# Nanobody designs against a Halomonadaceae GAF domain-containing protein

Target sequence: MVKGEQARLRALRQLALLDTPPEERFDRIARLAIQFFGVEAALVTLVDEDRQWFKSRQGIELTQTCRTESFCAHAIQGEGIFEIEDASQDSRFKDFVLVKAHQGIRFYAGVPMTTTNGFKVGTFCLIDSVPRRLNEQQRQVLRDLAACAEDEINRSHSKHCLDNAK

Starting nanobody (VHH): QVQLQESGGGLVQAGGSLRLSCAASGNISSIDPMGWYRQAPGKEREFVAGILDPENTDYADSVKGRFTISRDNAKNTVYLQMNSLKPEDTAVYYCAVGSLFSWRRPEKYDYWGQGTQVTVSS

Co-folded model of the target and the binder:
Amino acid sequence: MVKGEQARLRALRQLALLDTPPEERFDRIARLAIQFFGVEAALVTLVDEDRQWFKSRQGIELTQTCRTESFCAHAIQGEGIFEIEDASQDSRFKDFVLVKAHQGIRFYAGVPMTTTNGFKVGTFCLIDSVPRRLNEQQRQVLRDLAACAEDEINRSHSKHCLDNAK
Amino acid sequence: QVQLQESGGGLVQAGGSLRLSCAASGNISSIDPMGWYRQAPGKEREFVAGILDPENTDYADSVKGRFTISRDNAKNTVYLQMNSLKPEDTAVYYCAVGSLFSWRRPEKYDYWGQGTQVTVSS
């Protein structure tokens, strides 16, 4: 494999989720997250070549942002929960446009979603305009909801293939 | 501190058009969402349209296809082109600086203009 990012982008595009209409199977997971955590927004995000695109965007009206201004692009470089308690105090993120905006982003917590062939294509994440720190019970719930979202991204390819075979 | 000034309101016949402008001054950036709300007498203020950039716009169902929101970041000005106006569009129209988290929730807006009257006669 000459470049891992190209393989990751192929895996992302094979999901056939980018630029598709909202779907309840993702939206219900994000709504549950908002109710459990009390955060402003919960998202199912996909990290494309030059953008992050929101398959579910409960609590936020943006449909996408550029990739260079993405917390999710950082989250997919690692394992497990990527948590920023206050982005305005983080030297990596304090100058992001979305952090400097009126009532801008302060808290982020995201979990990578992995395709069945092992590529991190996006995150299930929480965003808030106030600083937060998750306790262990909250971290476990976030992992569980992210696992549900991960199952859904991998199921849509299987359903699409079955429908087309008929 | 942000100050917002609406203009372009007035009296127009049903089926006509108006173009509202909202000039923003003060500490505002090109990434702060801006939007339009309206309030008819005896009614609650309702969302009309919001914009961050040309790829991130939103409209109330009642105005989709008739109204177009646009933004000139060099002038810190947002516009609302209102076509095919109906008497039920009669209201005071307010410009606001919104929150990234929801344009449809007026409690999330920090700054509002004083409003401009739009009256659509039959």

The site on this GAF domain-containing protein comprised E40 and A41, the stretch from R57 to Q64, helix residues V97 and L98, the loop from A101 to I105, and I127 to S129. The starting binder met it mainly through CDR3, with further contacts from CDR1 and CDR2. Numbering is sequential along each chain and follows no antibody scheme.

All complexes were modeled, and every binding outcome is a prediction rather than a measurement. Each design was made from, and compared with, the best one so far, called the incumbent.

Design 1. With L100F, F101W, K108R and D110Y, all in CDR3, predicted affinity rose, and this design replaced the start as incumbent. Binder L100 had touched only target L98 and A101. Phenylalanine also reached I60, L62, G104 and I105, and formed a backbone hydrogen bond with E61. Binder W101 kept the old ring's packing around target I60, I105 and I127 and added hydrogen bonds, including one to the Q103 backbone. Binder R108 preserved the salt bridge to target E40, while Y110 traded a hydrogen bond to target Q103 for packing on H102. Fuller coverage of nonpolar surface probably contributed, though no edit was tested alone.

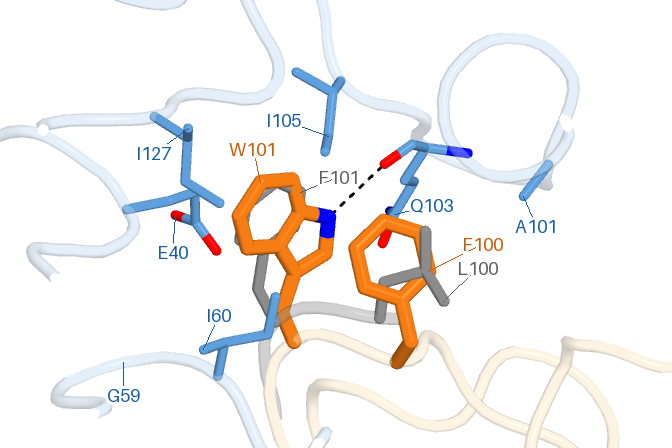
Binder edits F101W and L100F near target I60, Q103, I105 and I127, with old side chains gray, new ones orange and target residues blue. Each close-up shows one of several predicted models, with close polar atoms joined by dashes; a bond that most other predictions lack is treated as absent in the text.

Design 2. E55R in CDR2 and W103V in CDR3 were expected to help, and both were carried forward. Binder V103 packed on target E61, as tryptophan had, and added a hydrogen bond to it through its own backbone. Binder L52 and N56 also engaged E61, with N56 giving up target T63. Binder E55 had only grazed T63 and R55 made no lasting contact, so the gain plausibly came from a closer fit around E61.

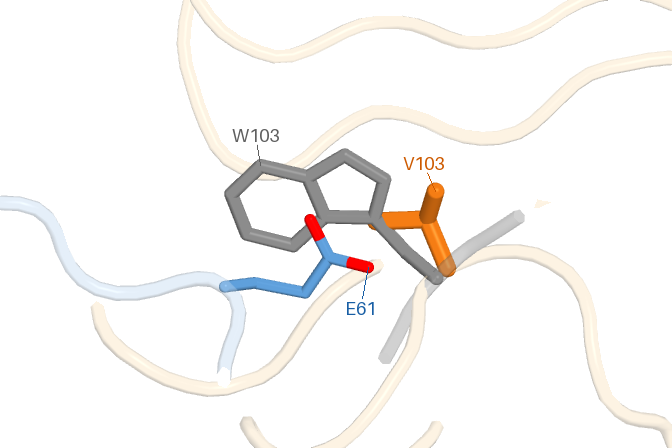
Binder edit W103V beside target E61.

Design 3. Predicted affinity fell sharply with L52N, N56D, V103I and Y110R, and the incumbent stayed. No reliable complex emerged. In the incumbent, binder L52, N56 and V103 all met target E61, and Y110 lay against target H102. Aspartate may have put a repelling charge where a hydrogen-bond donor had been, and asparagine offered less nonpolar surface than leucine.

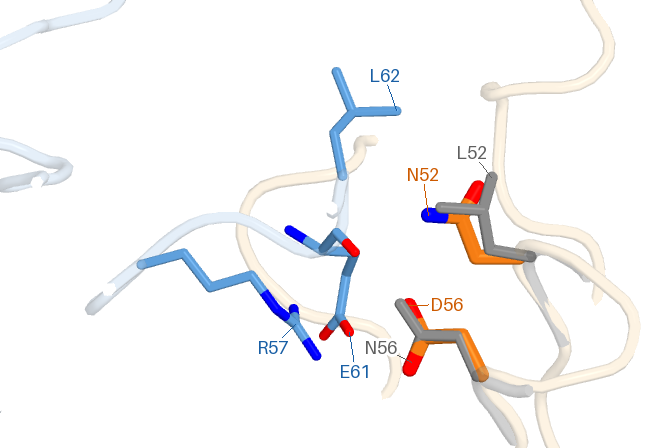
Binder edits N56D and L52N, laid onto the earlier design's pose, with target R57, E61 and L62.

Design 4. S102T and R105L were expected to hurt and were dropped. Binder T102 hydrogen-bonded to target E61, which serine had only brushed, and the backbone bond with E61 shifted from binder F100 to W101. Binder L105, however, lost arginine's salt bridge to target E40 and found no other partner. The lost charge pair seemed the likelier cause.

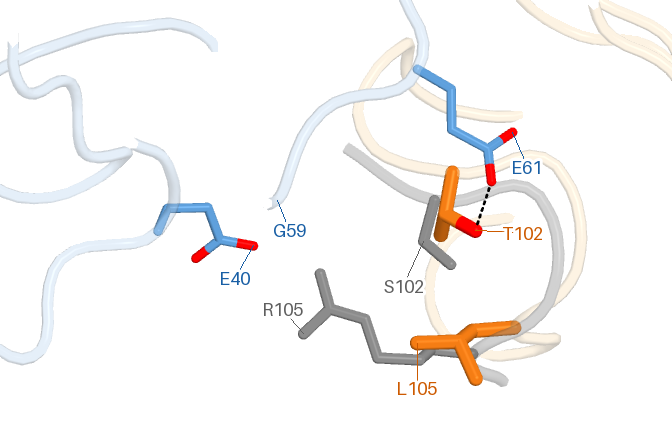
Binder edits S102T and R105L with target E40, G59 and E61.

Design 5. The pair W101N and R108N brought a large fall in predicted affinity and was not kept. The binder could not be placed with confidence. Its W101 had covered a broad patch including target I60, I105 and I127, and its R108 had bonded to target E40 and Q103. Small, neutral asparagine could presumably replace neither the ring's surface nor arginine's reach and charge.

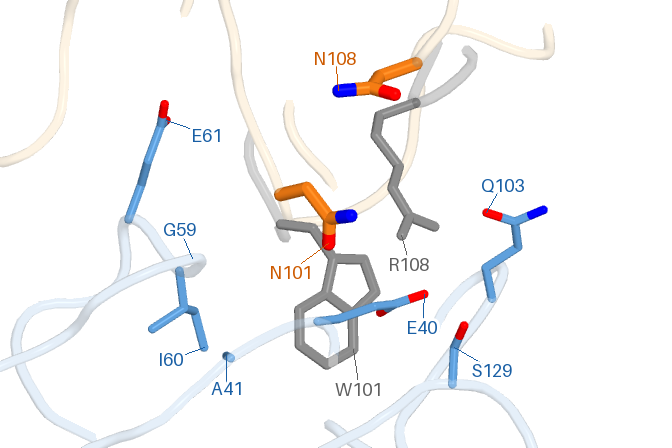
Binder edits W101N and R108N near target E40, I60, Q103 and S129.

Design 6. W101F, V103R, R108K and Y110D were expected to hurt badly, so the incumbent stood. Binder F101 lost target I60, I105 and D128 and, lacking the indole NH, the bond to the Q103 backbone. Binder K108 held target E40 but released Q103, while R103 merely repeated valine's contacts with target E61. Binder D110 hydrogen-bonded to target H102 and Q103, evidently without making up the loss. Three of these edits undid design 1, supporting those earlier changes as a group.

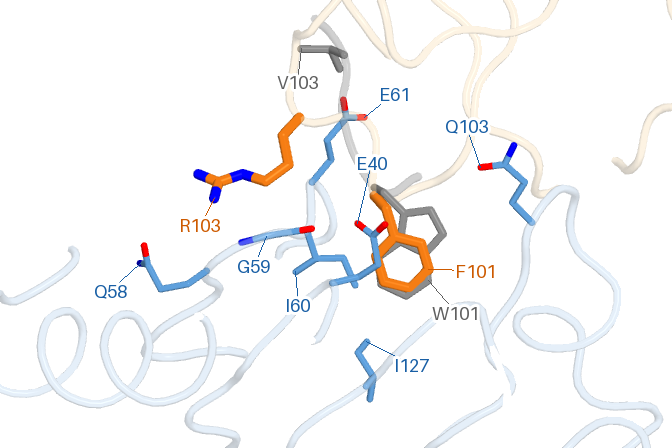
Binder edits W101F and V103R near target E40, I60, E61, Q103 and I127.

Design 7. Combining L52K, S99D, F100Y and R108T sent predicted affinity far down, and the edits were discarded. The complex was too uncertain for contacts to be read. Binder S99 had hydrogen-bonded to target Q103, L52 and F100 had packed on target L62, and R108 had paired with target E40. Adding an acid and removing that arginine may have suited this acidic site poorly.

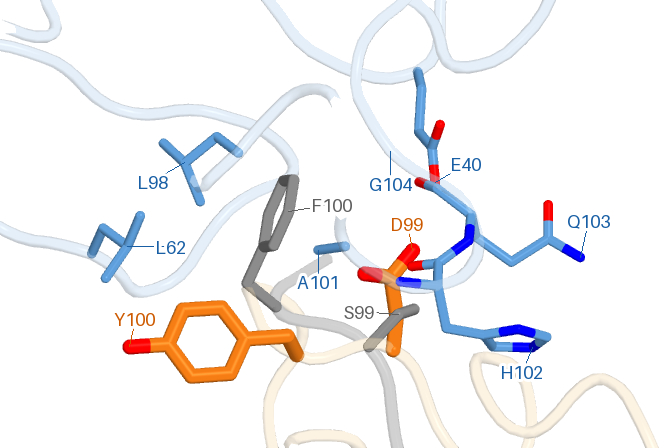
Binder edits F100Y and S99D near target L62, L98, H102 and Q103.

Design 8. Predicted affinity fell with S102D and R105H, and neither was retained. Binder D102 pressed against target E61, bringing two acids together, and binder V103 lost its backbone bond to that residue. Histidine, shorter than arginine and mostly neutral, did not maintain the salt bridge to target E40. As in design 4, the decline coincided with losing the cation at binder position 105, though position 102 changed both times.

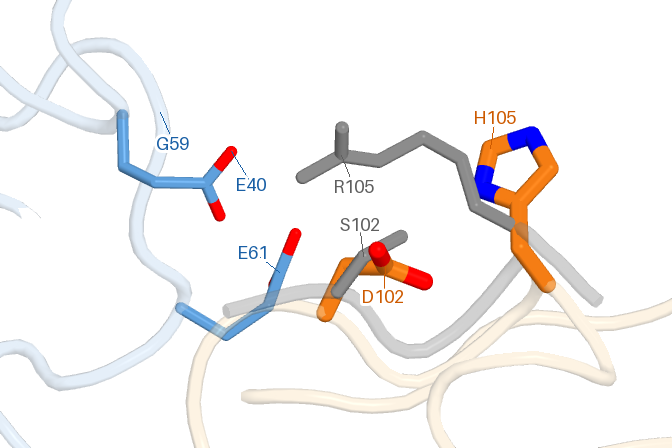
Binder edits S102D and R105H with target E40, G59 and E61.

Design 9. P33I, N56S, T57I and R105K together were expected to help, and this became the incumbent. In CDR1, binder I33 packed on target E61, where proline had made no steady contact. Binder S56 kept asparagine's hydrogen bonds to E61, K105 kept the salt bridge to target E40, and position 57 stayed out of contact. Binder F100 and W101 lost touch with target A101 and A41, respectively. The added packing by I33 was a plausible source of the gain, but was not isolated.

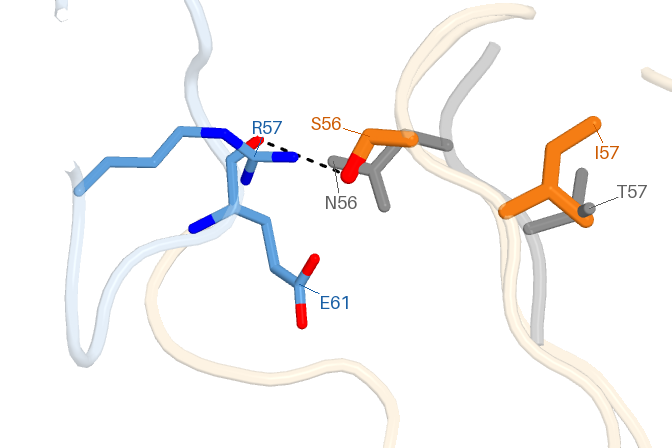
Binder edits N56S and T57I with target R57 and E61.

Design 10. A steep drop in predicted affinity followed F100L, W101N, V103N and R108L, which were set aside. No dependable binding position was found. The edits removed both binder rings that had covered target I60 and I105, made a packing partner of target E61 polar, and took a cation from target E40. The result echoed design 5, which also changed binder W101 and R108.

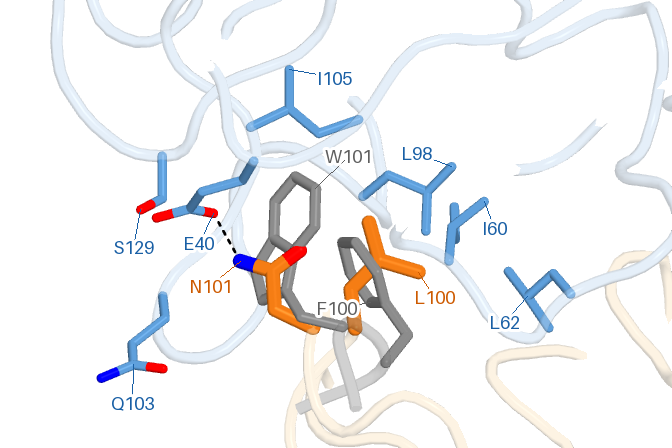
Binder edits W101N and F100L near target I60, L62, L98 and I105.

Design 11. L52I, F100H, V103L and Y110L were expected to hurt considerably, leaving the incumbent in place. Again the binder had no well-defined placement. Histidine was a smaller, more polar ring for the hydrophobic surface of target I60, L62, L98 and I105. The other edits reshaped side chains that had packed on target E61 or H102, so the cause remained open.

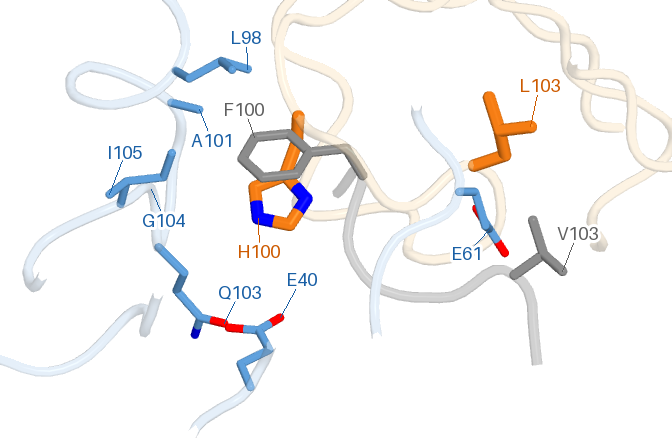
Binder edits F100H and V103L near target E61, L98, A101 and I105.

Design 12. With L52V, F100Y, S102T and Y110G, predicted affinity fell a long way, and none was adopted. Binder Y100 kept phenylalanine's packing and added hydrogen bonds to the backbone of target L98 and I105, while T102 changed little. The shorter binder V52 lost target L62, and G110 scarcely reached target H102. Bonds from binder S99 to target Q103 and from binder K105 to target E40 also disappeared. These losses may have outweighed tyrosine's new bonds, or its hydroxyl may have been costly to bury.

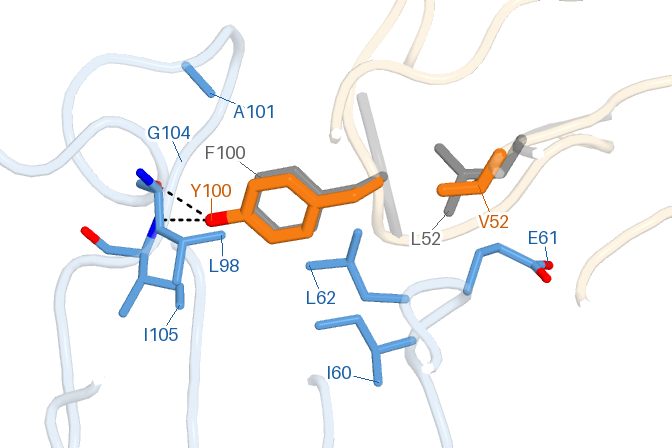
Binder edits F100Y and L52V near target E61, L62, L98 and I105.

Design 13. L52Y and Y110F left predicted affinity about level, so the incumbent was kept. Binder Y52 packed on target E61 and L62 as leucine had, and nearby CDR2 residues gained hydrogen bonds to target R57 and T63 without evident benefit. Binder F110 still lay on target H102, suggesting that the ring mattered more there than the hydroxyl.

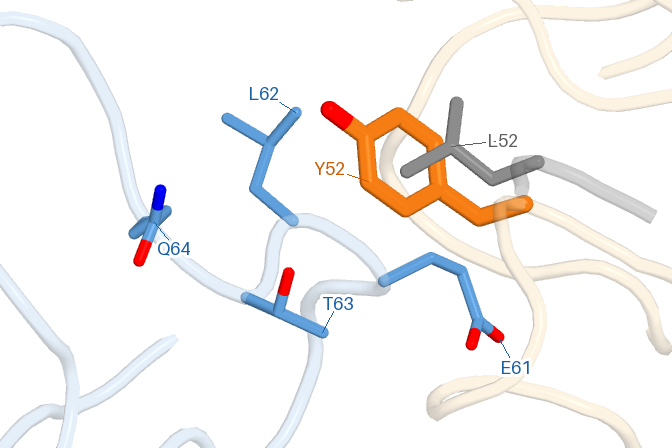
Binder edit L52Y with target E61, L62, T63 and Q64.

Design 14. I33S, R55Y, S56N and Y110N were expected to hurt greatly and went no further. Binder S33 lost isoleucine's packing on target E61, N56 bonded only to that residue's backbone, and Y55 made no stable contact. Binder N110 only skimmed target H102 and Q103. Binder F100 also lost its backbone bond with target E61, and K105 its salt bridge to target E40. Asparagine had served at position 56 in earlier incumbents, so the lost packing at 33 and 110 seemed a likelier explanation.

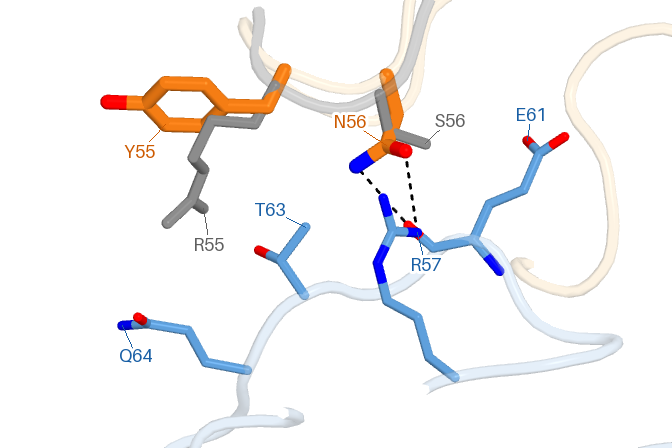
Binder edits S56N and R55Y with target R57, E61, T63 and Q64.

Design 15. Predicted affinity fell heavily under I31V, I33F, F100W and Y110S, and the incumbent remained. Binder W100 extended to target I127 but lost the backbone bond with E61, and the shorter V31 no longer reached target L62. Binder F33 still packed on target E61, while L52 came away from it and the acidic binder D58 drew near. Binder S110 swapped ring packing on target H102 for a hydrogen bond. The bulkier rings may have disturbed the fit around E61.

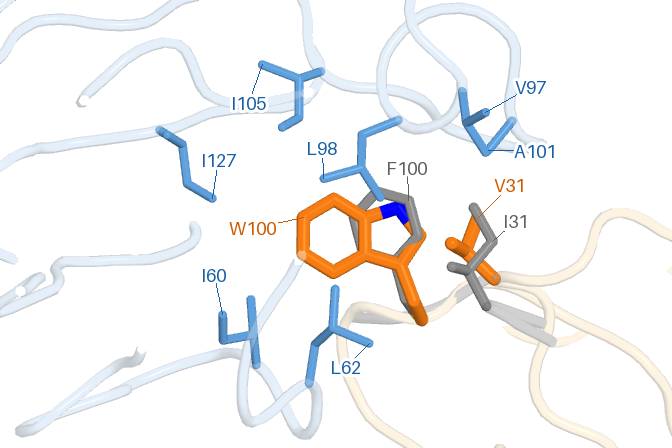
Binder edits F100W and I31V near target L62, V97, L98 and I127.

Design 16. L52F and F100L were expected to hurt by a wide margin and were not taken up. Binder F52 preserved the packing on target E61 and L62. Binder L100 kept its backbone bond with target E61 but packed only on I60, losing L62, L98 and I105. Binder S56 and V103 also lost hydrogen bonds to target E61. Since an aromatic residue had been tolerated at position 52 in design 13, the smaller side chain at 100 was the more probable cause.

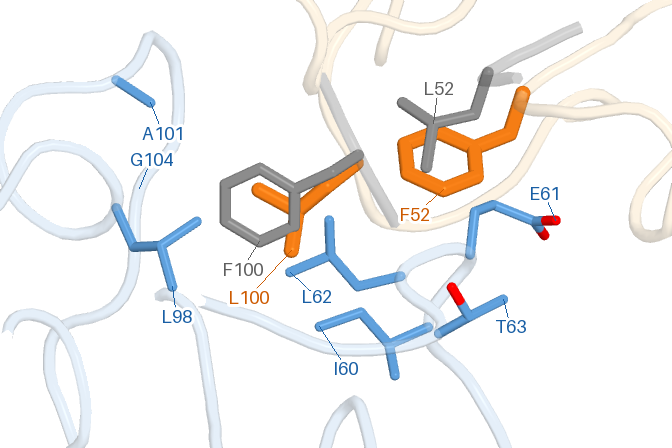
Binder edits F100L and L52F near target I60, E61, L62 and L98.

The best overall was design 9, which combined its own edits with those of designs 1 and 2. Its predicted affinity was far above that of the start, and its interface was modeled with confidence.

Final nanobody: QVQLQESGGGLVQAGGSLRLSCAASGNISSIDIMGWYRQAPGKEREFVAGILDPRSIDYADSVKGRFTISRDNAKNTVYLQMNSLKPEDTAVYYCAVGSFWSVRKPERYYYWGQGTQVTVSS

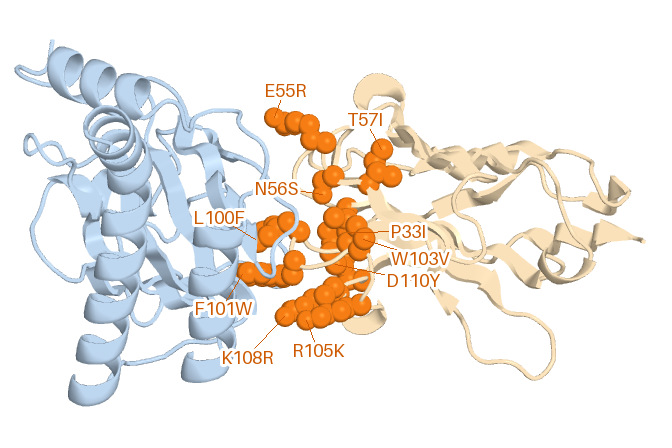
The whole final complex, with the target pale blue, the binder pale orange and side chains that differ from the start as orange spheres.

The predictions favored two adjacent aromatic residues in CDR3: phenylalanine at binder position 100, against target I60, L62, L98 and I105, and tryptophan at 101, spanning target I60, I105 and I127 and bonding to the Q103 backbone. They also favored long cations facing target E40 (lysine or arginine at 105, arginine at 108) and an aromatic ring at 110 against target H102. Target E61 was best surrounded by packing from binder I33, V103 and L52 (or Y52), with a neutral hydrogen-bond donor at 56. Binder I31 on target L62, V97 and L98, and binder S99 on target Q103, rounded out the interface.

The predictions disfavored replacing either central ring, removing the cations near target E40, placing acids beside target E61, and exchanging packing side chains for small or polar ones, even when new hydrogen bonds formed. Every design carried several edits, so these preferences rest on recurring patterns rather than isolated substitutions.